Scientist: The surface this nanobody covers takes in helices, strands and loops of its target, a SnoaL-like domain-containing protein.

The target sequence: MSPKEIIEQFVEAFNKADYNSLANLYATDAINHQVAEGPITGRENIRKMFKLAFETADMICIVENIFEDNEWGILEWKDPLGLRGCGLFHIKRGKIAFQRGYWDKLSFLRLHNLPLPTK

The starting binder: QLQLVESGGGLVQPGGSLRLSCEASGFTFSLNTMAWYRQAPGKQRELVAFILRSGSTKYADSVKGRFTISRDNAKNTVYLQMNSLRPEDTAIYYCAKLVFPPFRGYDAYWGKGTPVTVSS

This is the structural model for those sequences.
């Protein structure tokens, strides 16, 4: 499957809160690296993380654009609060081997009315 | 500025009831998952219950059937009704706002807590 097709399946599983299907898109030793939070390594750790998140939140990923170049896909997304972000997905043998997410932590804190750094 | 103020704690006999309240300010309360946690002396803080913006609820196994979490969005307040209290429910109870960093789990922002003691 192409990177774009994998990302489409990722978003579908995420929006259904289907943490098992979502985890199975990752390679066994995959890395999910949300830069603002730090990496999590391994399909089973990623599965546990999504399971807990979906049990405690109603989360929606709204696709803005999906781009692909060779083995790489890029998902531009927003959430219902208007936070925007972008994720890079490196696809190897039909699985997500590496995911790096860029979204602005300061914007996240502001949208959630959390304490902001003074500088 | 986010503020969570718990109240309603106190001393109660086993089998008794308490209703905890948490008044929230500084954020859009109705859009947030709210939770109650507790921490007994010498133990780790543990999740007691949470309530999603949709009204859906979930409870720790140790409190199912005895505790009820609810919310009043007009008053920016989350409640924990605690019935059939046991000595092992003795803890400091914390109100929390949960937030969900995109694709990376959740985090919790706490109040100062309200102590609950269950003893004869």
């Amino acid at each position: 499957m192409s990177p774009k097709e994998i990302i489409e399946q990722f978003v579908e599983a995420f929006n259904k809160a289907d943490y098992n299907s979502l985890a199975n898109l990752y390679a066994t030793d995959a890395i999910n690296h949300q830069v603002a939070e730090g990496p999590i390594t391994g399909r089973e750790n990623i599965r546990k993380m999504f399971k807990l998140a979906f049990e405690t939140a109603d989360m929606i990923c709204i696709v803005e654009n999906i781009f692909e170049d060779n083995e790489w896909g890029i998902l531009e997304w927003k959430d219902p609060l208007g936070l925007r972000g972008c994720g890079l997905f490196h696809i190897k043998r039909g699985k997500i081997a590496f995911q790096r997410g860029y979204w602005d932590k300061l914007s996240f804190l502001r949208l959630h009315n959390l304490p902001l750094p003074t500088k | 500025q986010l503020q969570l103020v718990e109240s309603g704690g106190g001393l109660v006999q086993p089998g008794g009831s308490l209703r905890l309240s948490c008044e929230a300010s500084g954020f859009t309360f109705s859009l947030n998952t709210m939770a109650w946690y507790r921490q007994a002396p010498g133990k780790q803080r543990e999740l007691v219950a949470f309530i999603l913006r949709s009204g859906s609820t979930k409870y720790a196994d140790s409190v199912k059937g005895r505790f009820t979490i609810s919310r009043d969005n007009a008053k920016n307040t989350v409640y924990l009704q605690m019935n059939s209290l046991r000595p092992e429910d003795t803890a400091i109870y914390y109100c929390a706002k949960l937030v969900f960093p995109p694709f990376r789990g959740y985090d919790a922002y706490w109040g100062k807590g309200t102590p609950v003691t269950v003893s004869s």

Colleague: Every structure and outcome here is computed, and none is measured. Numbering runs sequentially along each chain, with no antibody scheme.

Scientist: In the binder, do tyrosine in place of Asn32 and proline in place of Phe100 weaken or strengthen binding?

Colleague: They greatly strengthen predicted binding, and both carry forward. In CDR1, asparagine only grazes target His112, whereas tyrosine lies against it and forms a hydrogen bond. In CDR3, proline keeps target Ala57, trades Thr56 for Met59, and may stiffen the loop. Neither substitution can take the credit alone.

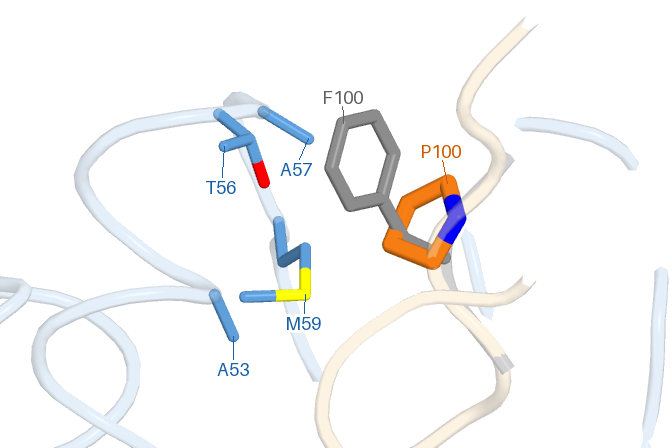
Proline in place of Phe100, with the old side chain gray, the new one orange, and target residues including Ala57 and Met59 blue. In every panel, a dashed line is a polar contact in that particular model; the text goes by what most predictions agree on, which may be fewer bonds.

Scientist: Are glutamate in place of Pro102 and leucine in place of Phe103 gain-of-affinity substitutions?

Colleague: No, together they sharply reduce predicted affinity. The original CDR3 pair nestles among hydrophobic target residues, including Phe14, Trp77 and Leu83. Burying a charge there is probably costly, but the variant cannot be placed reliably, so its contacts are unknown.

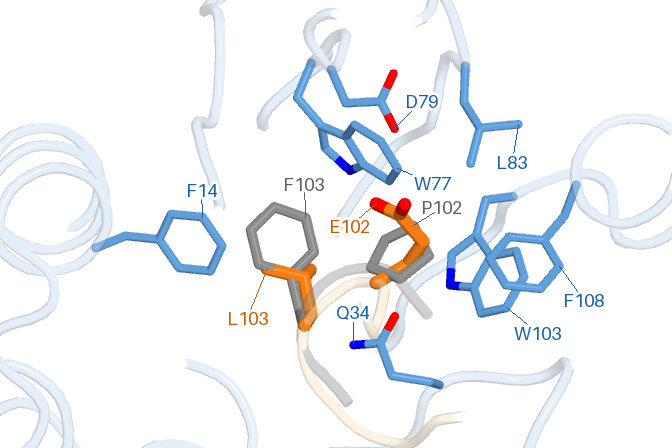
Glutamate in place of Pro102 and leucine in place of Phe103, with target Phe14, Trp77 and Leu83.

Scientist: Does leucine in place of Tyr32 improve recognition of the target?

Colleague: No, predicted recognition is far worse. Tyrosine's packing and hydrogen bond with target His112 disappear, and leucine finds no stable partner, presumably because it lacks the reach and the hydroxyl.

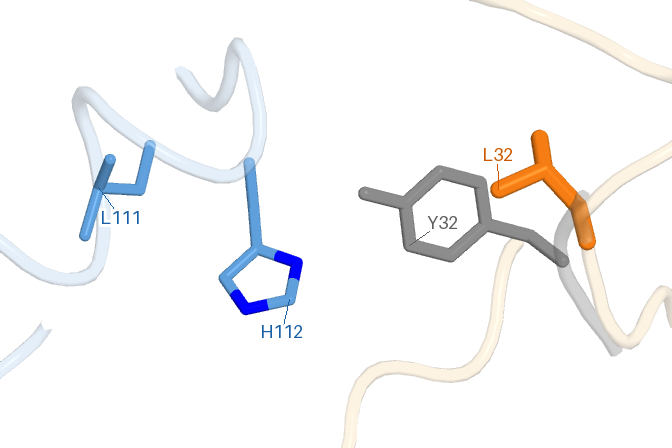
Leucine in place of Tyr32, with target Leu111 and His112.

Scientist: True or false: glycine in place of Arg104 would boost affinity.

Colleague: False; predicted affinity stays about level, and arginine remains. This CDR3 residue lies along target Gln34, Glu37 and Ile40 and hydrogen-bonds to the Gly38 backbone, while glycine just brushes Gln34 and Met49. Arginine's contacts apparently bring little net benefit.

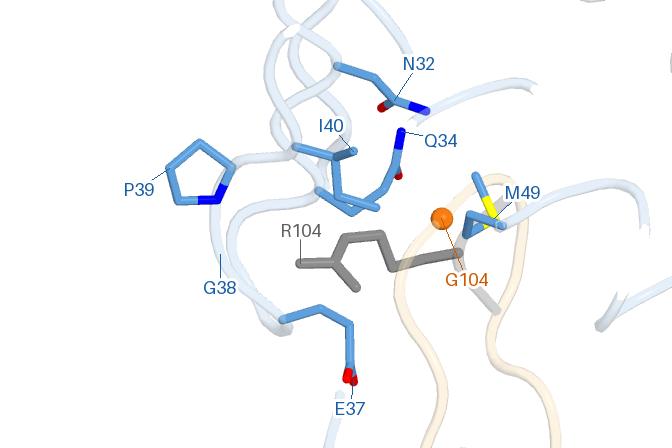
Glycine in place of Arg104, with target Gln34, Glu37, Gly38 and Ile40.

Scientist: With arginine in place of Tyr109, how does the binder compare with the best design so far?

Colleague: It is predicted to bind far worse. Tyrosine, at the end of CDR3, rests on target Leu114 and Pro115, and arginine keeps only Leu114. A flexible, charged chain probably covers that nonpolar patch less well than a ring.

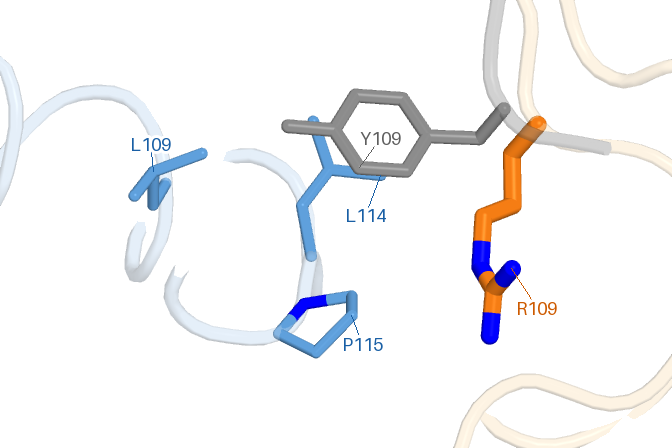
Arginine in place of Tyr109, with target Leu114 and Pro115.

Scientist: True or false: threonine in place of Lys97 would outperform the best design so far.

Colleague: False, it is expected to underperform. From the base of CDR3, lysine lies against target Leu114 and hydrogen-bonds to the His112 backbone. The shorter threonine holds neither. Target Asn113 also switches partners, from binder Phe27 to the backbone of binder Leu2, so the cause may extend beyond this position.

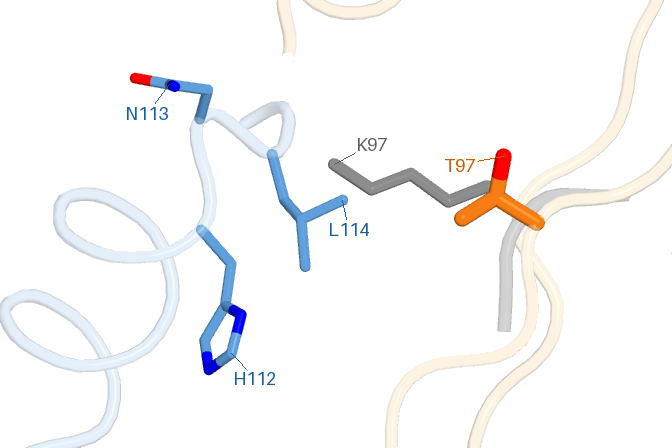
Threonine in place of Lys97, with target His112, Asn113 and Leu114.

Scientist: Do tyrosine in place of Lys97 and tryptophan in place of Tyr109 weaken or strengthen binding?

Colleague: They weaken it in the prediction. Both new side chains preserve the old contacts, spanning target His112, Leu114 and Pro115, so the contacts don't explain this round.

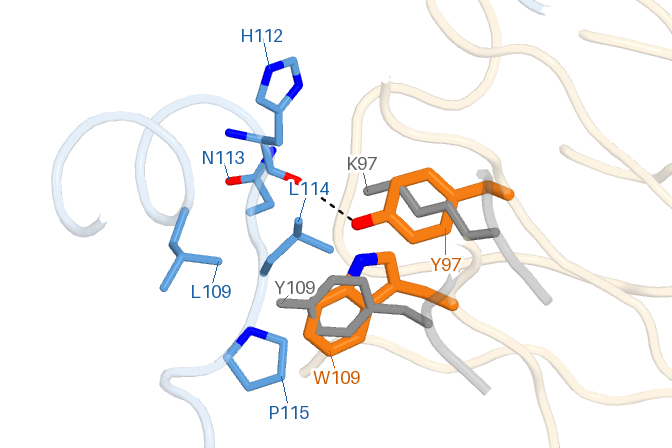
Tyrosine in place of Lys97 and tryptophan in place of Tyr109, with target His112, Leu114 and Pro115.

Scientist: Is tryptophan in place of Pro100 a gain-of-affinity substitution?

Colleague: No, computed affinity is essentially unchanged, so proline stays. Tryptophan retains target Ala57 and Met59 and adds packing and a hydrogen bond with Thr56. The site seems to have room for bulk without rewarding it.

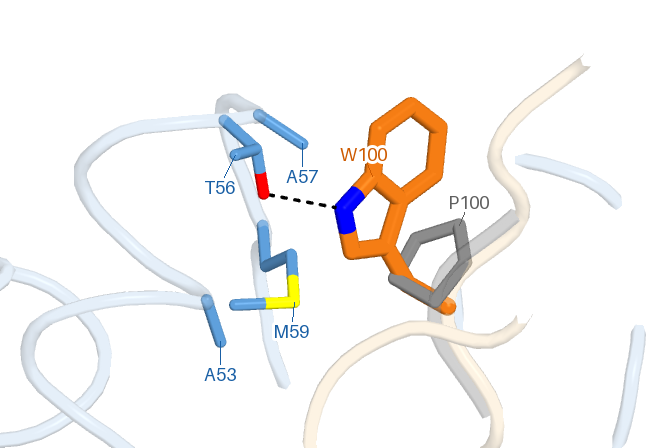
Tryptophan in place of Pro100, with target Thr56, Ala57 and Met59.

Scientist: Does asparagine in place of Tyr109 confer improved recognition?

Colleague: No, modelled recognition worsens greatly. Asparagine hydrogen-bonds to the backbone of target Asn113 but gives up Leu114 and Pro115, and contacts shift elsewhere too. As with arginine, polar chemistry appears a poor exchange for the ring's packing.

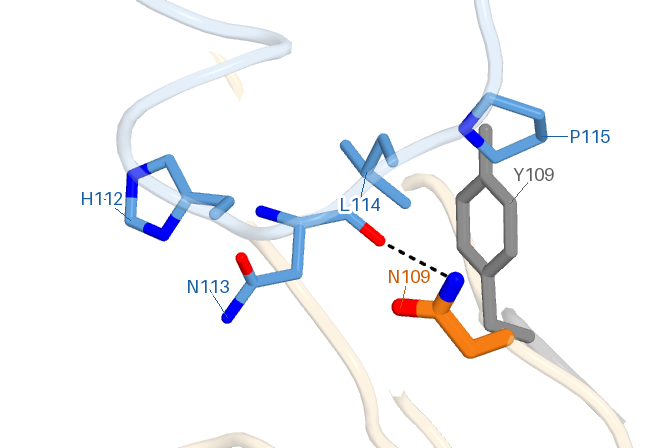
Asparagine in place of Tyr109, with the old binder laid onto the new pose beside target Asn113, Leu114 and Pro115.

Scientist: True or false: histidine in place of Val99 and methionine in place of Phe103 would boost affinity.

Colleague: False; predicted affinity drops steeply. Histidine keeps valine's target neighbours Phe108, His112 and Leu114. Methionine keeps phenylalanine's packing partners, though the backbone hydrogen bond to target Asn32 goes. Added polarity at 99 or a looser fit at 103 could be responsible; this round cannot separate them.

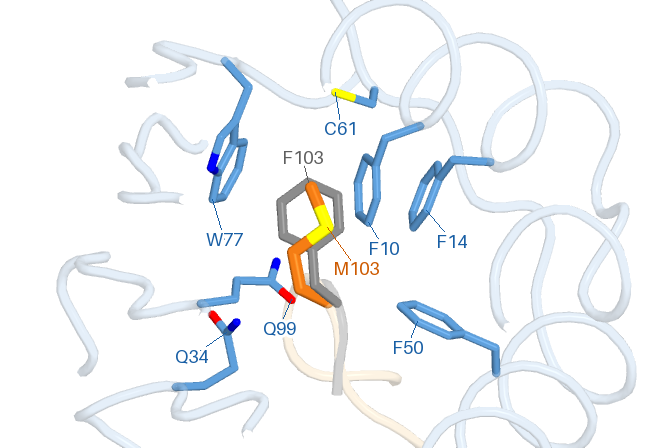
Methionine in place of Phe103, with target Phe10, Phe14 and Trp77.

Scientist: With phenylalanine in place of both Tyr32 and Pro100, how does the binder compare?

Colleague: It is expected to bind far worse than the best design so far. Phe32 touches target His112 and Leu81 but cannot make tyrosine's hydrogen bond. Phe100 keeps proline's partners and adds target Thr56. Since position 100 tolerates tryptophan, the missing hydroxyl is the likelier cause, though it isn't isolated.

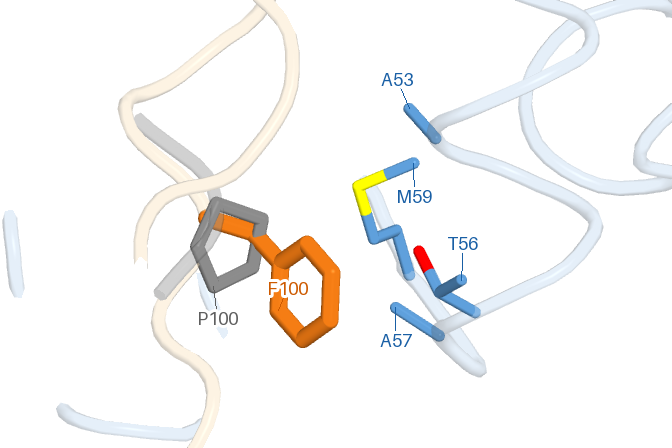
Phenylalanine in place of Pro100, with target Thr56, Ala57 and Met59.

Scientist: True or false: phenylalanine in place of Tyr32 with aspartate in place of Tyr106 would outperform the best design so far.

Colleague: False, it is predicted to fall far short. Tyr32 bonds to target His112, and Tyr106 in CDR3 leans on target Leu52. Losing the hydroxyl and putting a charge beside leucine could both hurt, but there is no trustworthy model of the new contacts.

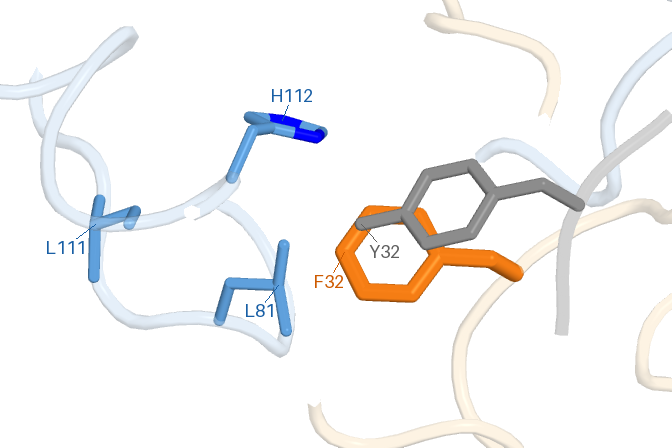
Phenylalanine in place of Tyr32, with target Leu81, Leu111 and His112.

Scientist: Does alanine in place of Pro102 weaken or strengthen binding?

Colleague: It weakens predicted binding. Proline fits against target Trp77, Leu83, Trp103 and Phe108, while alanine reaches only the tryptophans. The ring probably fills this hydrophobic space better and may also brace the loop.

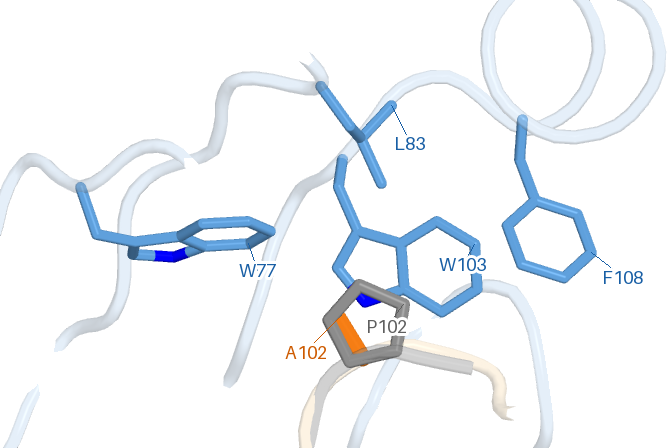
Alanine in place of Pro102, with target Trp77, Leu83, Trp103 and Phe108.

Scientist: Is asparagine in place of Lys97 a gain-of-affinity substitution?

Colleague: No, predicted affinity is about the same, and lysine stays. Asparagine loses the bond to target His112 and only skims Leu114, so that bond seems dispensable. Binder Leu2 now settles against target Leu114, a contact the threonine variant doesn't gain, which may compensate.

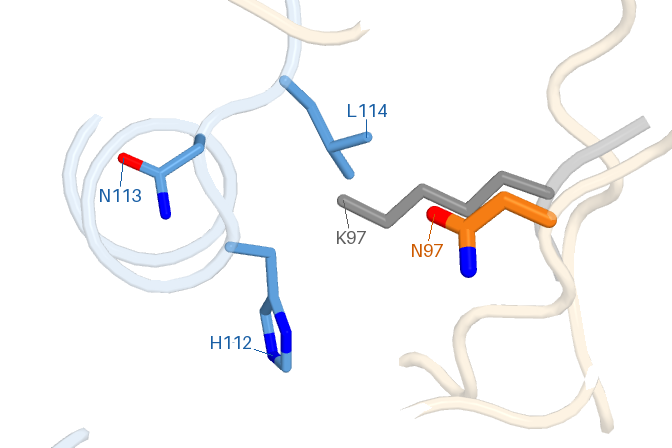
Asparagine in place of Lys97, with target His112, Asn113 and Leu114.

Scientist: Does threonine in place of the binder's Leu52 improve recognition?

Colleague: Yes, predicted recognition improves, and threonine carries forward. Either residue at this CDR2 position makes only glancing contact with target Glu55, so the contacts don't account for the gain. A smaller, polar side chain may simply suit a spot beside a charged residue.

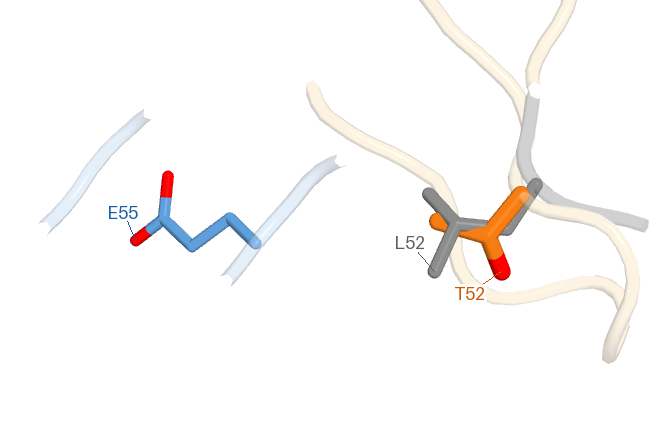
Threonine in place of binder Leu52, with target Glu55.

Scientist: True or false: asparagine in place of Phe103 would boost affinity.

Colleague: False; computed affinity goes down. Asparagine hydrogen-bonds to target Asn32 and touches target Gln34 and Phe50, but loses the ring's contacts with Phe10, Phe14, Cys61 and Trp77. Polar bonding apparently cannot make up for leaving that largely aromatic pocket underfilled.

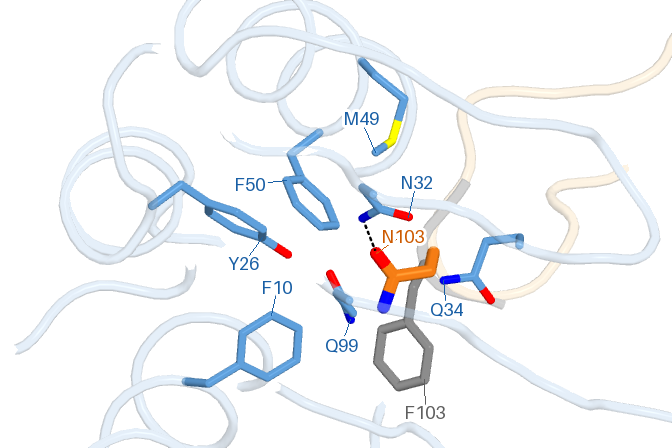
Asparagine in place of Phe103, with target Phe10, Asn32, Gln34 and Phe50.

Scientist: With isoleucine in place of Phe103 and methionine in place of Tyr109, how does the binder compare?

Colleague: It is predicted to bind far worse than the best design so far. One ring leaves the aromatic pocket and another leaves target Leu114. Hydrophobicity may be insufficient without the flat shape, but the modelled complex is too uncertain to show new contacts, and neither substitution is isolated.

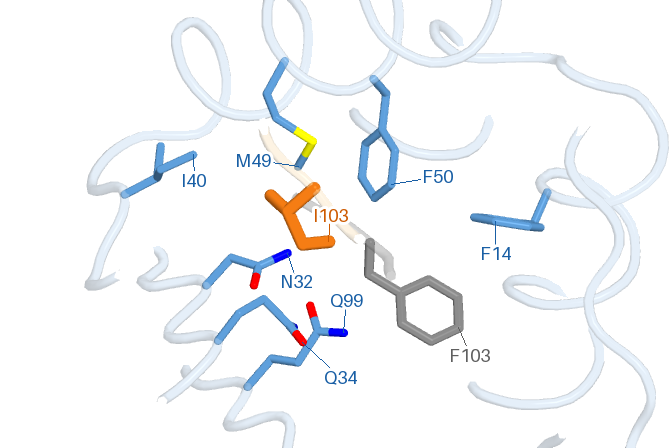
Isoleucine in place of Phe103, with target Phe14, Asn32, Gln34 and Phe50.

Scientist: Which design comes out best overall?

Colleague: The one with tyrosine in place of Asn32, threonine in place of Leu52 and proline in place of Phe100. It is predicted to bind far better than the starting design, and its interface is modelled with confidence.

Its sequence: QLQLVESGGGLVQPGGSLRLSCEASGFTFSLYTMAWYRQAPGKQRELVAFITRSGSTKYADSVKGRFTISRDNAKNTVYLQMNSLRPEDTAIYYCAKLVPPPFRGYDAYWGKGTPVTVSS

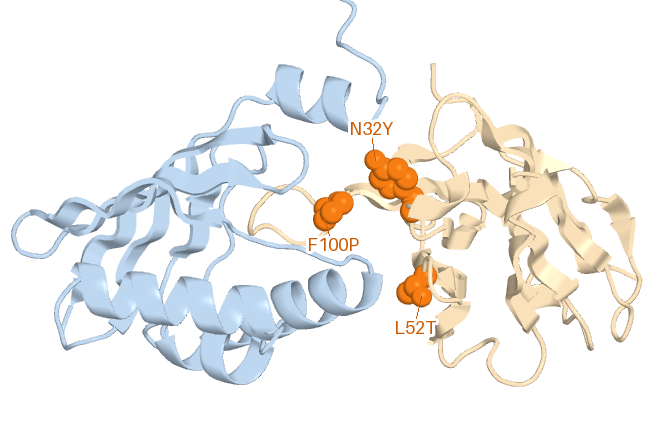
The final complex, target pale blue and binder pale orange, with the side chains that differ from the start as orange spheres.

Scientist: What does this target want from a binder?

Colleague: The predictions favor a CDR3 that fills the hydrophobic pocket around target Trp77, with proline at 102 and phenylalanine at 103. They also favor tyrosine at 32, offering a ring and a hydrogen bond to target His112, and tyrosine at 109, covering target Leu114. At binder position 52, small, polar threonine is preferred to leucine.

There is more latitude at 100, which accepts proline or tryptophan, and at 104, where glycine matches arginine. Position 97 takes lysine or asparagine but fares worse with threonine. The predictions argue against shrinking Pro102, putting leucine at 32, or trading the rings at 103 and 109 for polar side chains, even when new hydrogen bonds appear.